A tryptophan on a helix, followed closely by a leucine and a phenylalanine, is the landmark of this site on a bacterial flavodoxin-like fold domain-containing protein. The binder is a 63-residue minibinder. Every structure and every change in binding described here comes from a computer's assessment of each variant's interface, and none has been measured.

Target sequence: MLTTIIYAHPYQGSFNHAILKKVEGQLLEKNRDFKVIDLYQDKFDPIYSTEELNLFNSGKTSDSLVKGYQKALKDADQLIFIFPIWWNDLPGMVKGFVDKVFKMNFAYVDGNHGVKGLLTNINQVNIFTTSKSPNWYIKLFAGNAIKSVFIKSTLQQVGIRNVKWNNFGQISKSDNLKREQYLSNIRL

Starting binder: GSYLSADDKFDYDELDDKHAKKLKKKIRKIIKRYYREGESIDELFDKVDEAILEVFEEQEEEN

Folding the sequences together gives this model.
């Protein structure tokens, strides 16, 4: 049983990195196998070339990182996403991961009543995000794009039914005690 | 302010449509007053936090 972590932040001093370290620690304590996909460390290219786009329908890829990411998703029974909310939505690196990894005939196929998801091996997704804005703004006033688009219109469409999302809001105004308590309360 | 504010504690996915609409209306009034009265940002967030707590508790009592 494998947990695949998709982590996206360019700065090791970030609270997103602290969340990653805490999540890794909990997986180790539970003797759970895991793999970390660090999109910035990998220097993942979120931009389609014409050649890569021509492979979309086949589910194949000319990018060795995308091939490895696809294998890590197929080997996993759980996913964990860790990233900042930028402009009320996915940062470009995570959007690019979705764009290039969730290809037709890998993540979904055309079905009789829309798309049929193929990532049914994944039984649980946990999404951990951070934001400068408070939760009430993101979730009530700014379109709630993580829930409405990423969860409902993306992850569920590729076959993932059980998704939990937790956002740490107002990160720039948090103190060490608030951050430490949040980390201690993470439950996978 | 509180280390574990209502905004941090409560899951907005658990609000039904009635209470979500009520909370949004309360927050809009709080924001309008903030601009009209020249209140501090801390006053704004404190009042929003109180509204969040009130609406979540009201929903729980009705269930």
């Amino acid at each position: 049983m494998l947990t695949t972590i998709i982590y996206a932040h360019p700065y090791q001093g970030s609270f997103n990195h602290a969340i990653l370290k805490k999540v890794e620690g909990q997986l180790l304590e539970k003797n759970r196998d895991f793999k970390v996909i660090d999109l910035y460390q990998d220097k993942f290219d979120p931009i389609y070339s014409t050649e890569e786009l021509n492979l979309f329908n086949s589910g194949k890829t000319s990018d060795s990182l995308v091939k490895g990411y696809q294998k890590a998703l197929k080997d996993a029974d759980q996913l964990i996403f860790i990233f900042p909310i930028w402009w009320n939505d996915l940062p470009g690196m995570v959007k690019g991961f979705v764009d290039k990894v969730f290809k037709m005939n890998f993540a979904y196929v055309d079905g009789n009543h829309g798309v049929k998801g193929l990532l049914t091996n994944i039984n649980q997704v946990n999404i951990f995000t951070t934001s400068k804005s408070p939760n009430w703004y993101i979730k009530l006033f700014a379109g709630n794009a993580i829930k409405s688009v990423f969860i409902k219109s993306t992850l569920q469409q590729v076959g993932i039914r059980n998704v939990k999302w937790n956002n740490f809001g107002q990160i720039s105004k948090s103190d060490n005690l608030k951050r430490e308590q949040y980390l201690s309360n993470i439950r996978l | 302010g509180s280390y574990l504010s209502a905004d941090d504690k409560f899951d907005y996915d658990e609000l039904d449509d009635k209470h979500a609409k009520k909370l949004k209306k309360k927050i809009r009034k709080i924001i309008k007053r903030y601009y009209r009265e020249g209140e501090s940002i801390d006053e704004l967030f404190d009042k929003v936090d109180e509204a969040i707590l009130e609406v979540f508790e009201e929903q729980e009592e009705e269930n």

## D7H and K24L

How would binding to the target shift if the binder took on D7H and K24L?

It would likely weaken sharply. In the starting design, the loop residue D7 hydrogen-bonds to the backbone of target N135 and W136, while K24 in helix 1 lies against target L140 and F141. The variant cannot be placed reliably on the target, so its contacts are unknown, and neither mutation can be blamed alone. The starting design remains the running best.

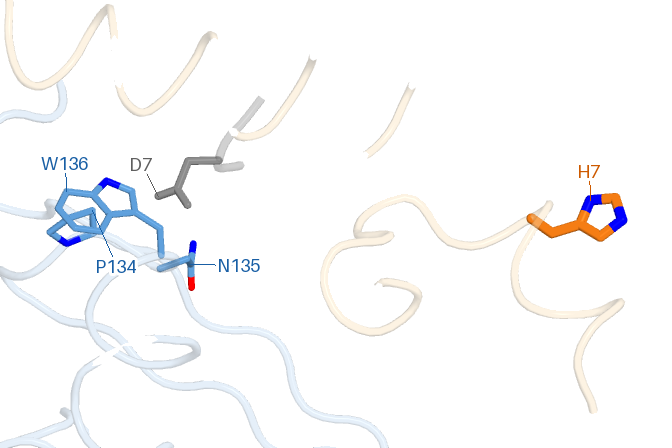
D7H laid onto the earlier design's pose, with the old side chain in gray, the new one in orange and target P134, N135 and W136 in blue. Here and below, any dashes link polar atoms that lie close in one sampled model; the description keeps to bonds found in a majority of the models.

## Y3E

After Y3E, how well does this binder bind?

Probably about as well as before. The binder's loop tyrosine rests against target L177, K178 and Q181, whereas glutamate only grazes Q181. The ring's contacts therefore seem to contribute little in this design. Y3 stays.

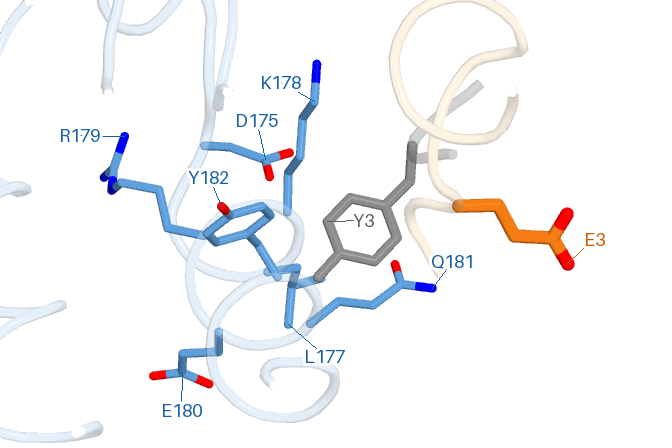
Y3E beside target L177, K178 and Q181.

## D8Q

D8Q: keep or toss, binding-wise?

Keep; predicted binding improves. Aspartate at this loop position forms a salt bridge with target K178. Glutamine gives that up, but hydrogen-bonds to target N135 and the backbone of N167 and G169, and nestles against F168 and Y182. Binder L4 also gains contact with Y182.

Glutamine is longer than aspartate, and its amide can both donate and accept hydrogen bonds, which plausibly suits the exposed backbone here. This variant becomes the running best.

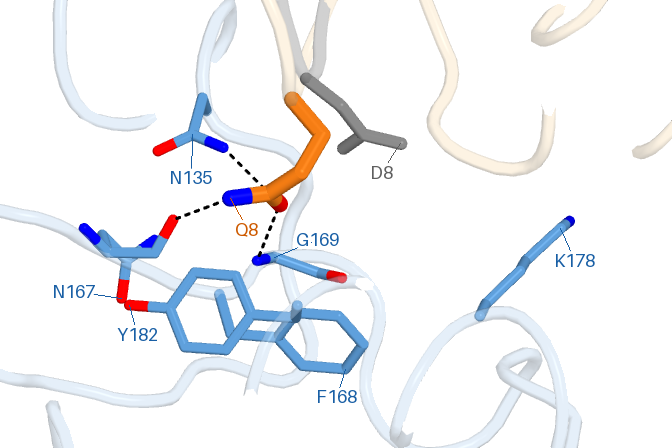
D8Q among target N135, N167, F168, G169, K178 and Y182.

## Q8G

Is binding to the target worse or better with Q8G?

Far worse, by prediction. With no side chain, position 8 loses its hydrogen bonds and aromatic neighbours and merely brushes target N135. Binder Y3 also loses contact with target L177 and K178, along with its backbone hydrogen bond to Q181. A new hydrogen bond from binder D7 to N135 does not make up the difference. Glycine may both remove an anchor and loosen the loop, and Q8 is retained.

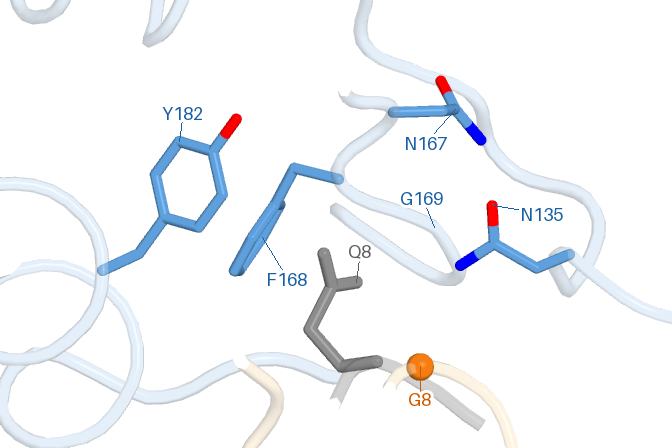
Q8G with target N135, N167, F168, G169 and Y182.

## I27V and V48A

Do I27V and V48A make the binder–target association less stable?

Yes, the modelled association becomes less stable. Both smaller side chains keep their partners: position 27 in helix 1 still meets target W136 and F141, and position 48 in helix 2 still meets W136. Elsewhere, binder Y12 loses contact with target N135. A looser fit around the tryptophan is a reasonable guess, though the two mutations cannot be judged separately. Neither is carried forward.

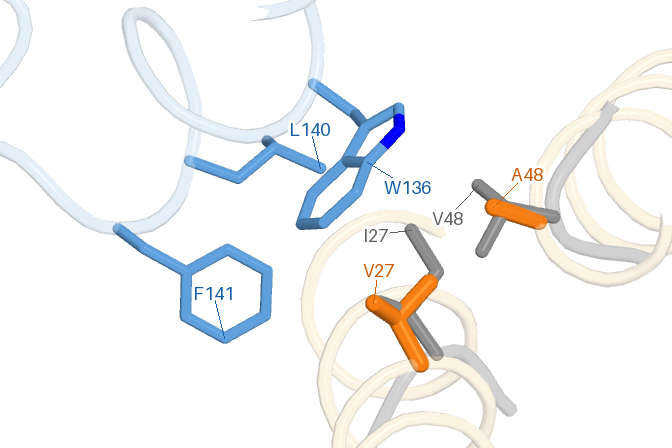
I27V and V48A near target W136, L140 and F141.

## Q8L

What verdict describes the predicted binding consequence of Q8L?

Decline, and a steep one. Leucine lies against target F168 and K178, but its hydrocarbon side chain cannot make glutamine's hydrogen bonds. Binder Y3 again loses its contact with target K178 and its backbone hydrogen bond to Q181. Filling this loop position with similar bulk is apparently not enough, and the running best keeps Q8.

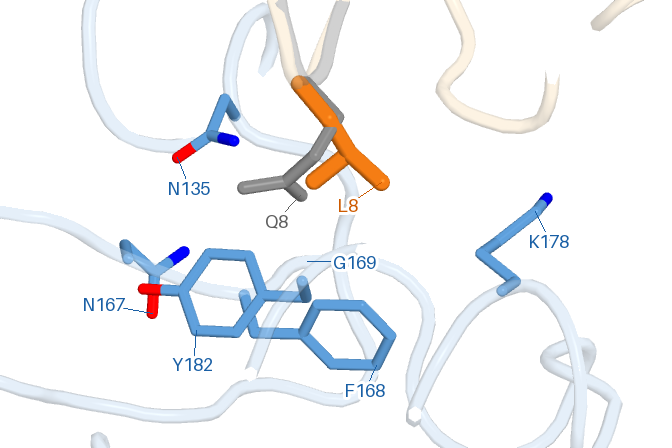
Q8L near target N135, F168, K178 and Y182.

## L4V

How would binding shift if the binder took on L4V?

It would probably not shift. L4, in the loop, touches target Q181 and Y182 and makes a backbone hydrogen bond to Q181. The shorter valine hardly reaches Q181. As with Y3, contacts near the binder's N-terminus seem to be expendable. With nothing gained, L4 stays.

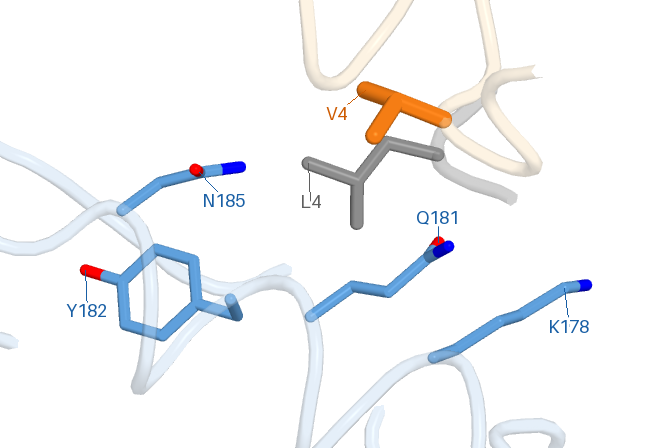
L4V beside target K178, Q181, Y182 and N185.

## D7L

After D7L, how well does the binder hold on?

Probably much less well than before. No dependable bound arrangement emerges, so leucine's contacts cannot be described. Its side chain cannot, however, replace aspartate's hydrogen bonds to the backbone of target N135 and W136. A short carboxylate is well suited to the free backbone NH groups at the start of a helix, which may be its role here.

This variant isolates loop position 7, and suggests that D7H could have been enough to cause the earlier decline. D7 is retained.

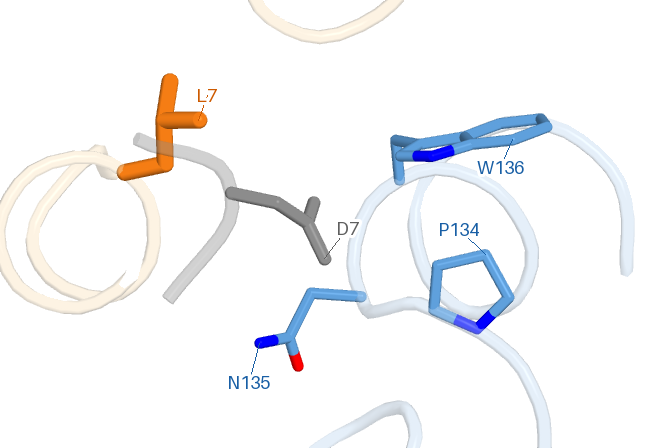
D7L with target P134, N135 and W136.

## Y12F

Y12F: keep or toss?

Either, since computed binding is about the same. Phenylalanine at this loop position touches target N135, W136, K139 and L140, just as tyrosine does, although binder L4 slips away from target Y182. The hydroxyl appears unnecessary. The running best is left as it is.

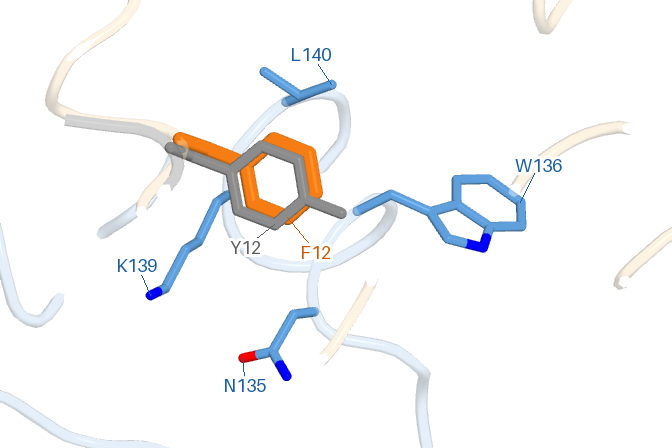
Y12F against target N135, W136, K139 and L140.

## A20R and F45Y

Is binding worse or better with A20R and F45Y?

Better, according to the prediction. In helix 1, A20 has no lasting contact with the target, and arginine only skims target L140. In helix 2, tyrosine at position 45 keeps phenylalanine's contacts with target W136, Q170 and K173.

A hydroxyl could suit those partly polar surroundings, but the contacts do not explain the gain, and neither mutation can claim it alone. Both enter the running best.

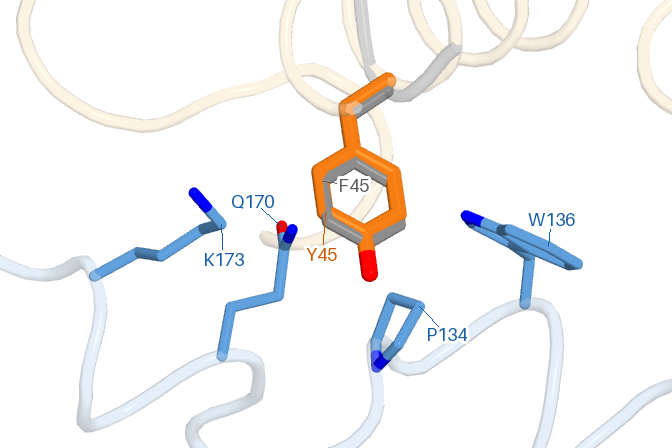
F45Y among target P134, W136, Q170 and K173.

## Q8Y and R28Q

Do Q8Y and R28Q make the association less stable?

Yes, it is expected to become far less stable. Tyrosine at loop position 8 leans on target Y182 but loses the hydrogen bonds to N135, N167 and G169 and the contact with F168. Position 28 in helix 1 touches target F141 both before and after. Given the glycine and leucine results, Q8Y is the likelier cause, although R28Q is not tested alone. Both are dropped.

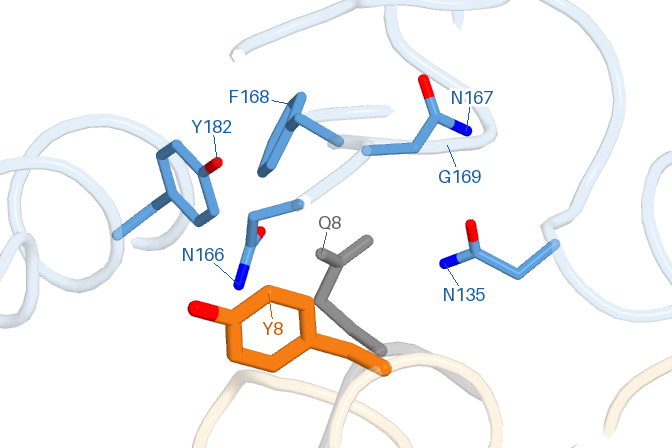
Q8Y near target N135, N167, F168, G169 and Y182.

## L23E

What is L23E predicted to bring for binding?

Decline, by a wide margin. L23 in helix 1 sits against target L140, one nonpolar side chain on another, while glutamate makes only glancing contact. A carboxylate is costly to shield from water, and L140 offers it no polar partner, which probably accounts for the loss. L23 stays.

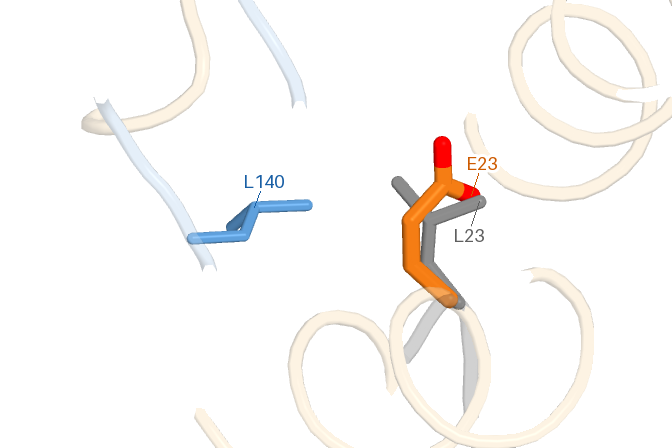
L23E beside target L140.

## Y12I

How would binding shift with Y12I?

It would probably strengthen. Isoleucine keeps this loop position in touch with target W136, K139 and L140, but lets go of N135. Other binder residues adjust: D11 gains a salt bridge to target K139, D13 comes against K139 and loses its salt bridge to K147, and L4 reaches target K178.

An aromatic ring is evidently not needed, and the compact, branched side chain may let the loop settle more closely around K139. Y12I joins the running best.

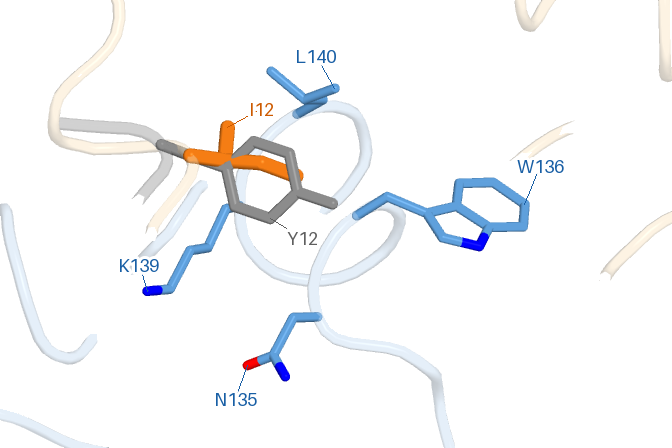
Y12I with target N135, W136, K139 and L140.

## D42G

After D42G, how well does this binder bind?

Probably about as well as before. D42 in helix 2 forms a salt bridge with target K173, whereas glycine makes no consistent contact. Binder L4 also loses touch with target Y182. Salt bridges open to water often add little, which may be the case here. The mutation is not adopted.

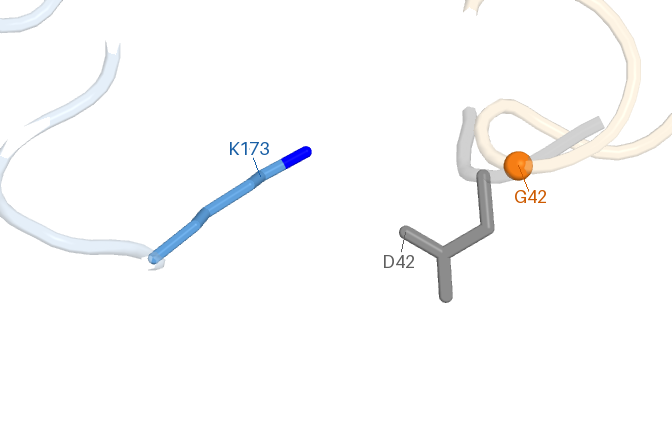
D42G near target K173.

## V48Y

V48Y: keep or toss, binding-wise?

Toss; predicted binding worsens. Tyrosine in this helix 2 position still contacts target W136, but binder Y45 loses its own contact with W136, and Q8 loses its hydrogen bond to target N135. The large ring probably crowds its neighbours around the tryptophan. V48 stays.

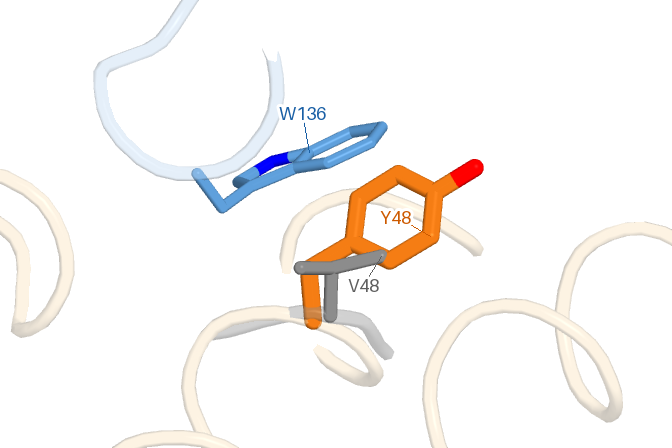
V48Y against target W136.

## What the target wants

The best design overall carries D8Q, Y12I, A20R and F45Y. It is predicted to bind far better than the start, and its interface is modelled with confidence.

Final binder: GSYLSADQKFDIDELDDKHRKKLKKKIRKIIKRYYREGESIDELYDKVDEAILEVFEEQEEEN

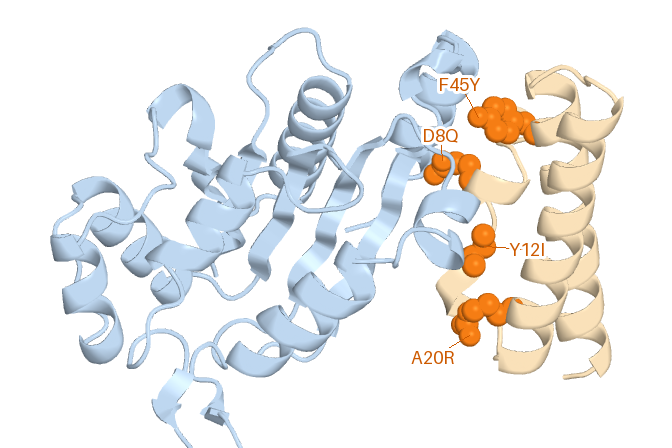
The final complex, with the target in pale blue, the binder in pale orange and the side chains that differ from the start as orange spheres.

The predictions favor a binder loop that hydrogen-bonds to the target's backbone, with aspartate at position 7 for target N135 and W136, and glutamine at position 8 for N167 and G169. Every variant that gives up either residue fares far worse. At binder position 12, they prefer isoleucine to an aromatic ring.

They also favor a well-fitted, largely nonpolar cover for target W136, L140 and F141. Binder L23 meets L140, while I27, I31, Y45, V48 and I52 gather around W136. Y45 and R20 are supported only as a pair. Binder positions 3, 4 and 42 tolerate the mutations tried, despite losing contacts.

The changes to avoid, on these predictions, are removing the polar anchors at binder positions 7 and 8, placing a negative charge at 23, shrinking 27 and 48 together, and putting a bulky ring at 48.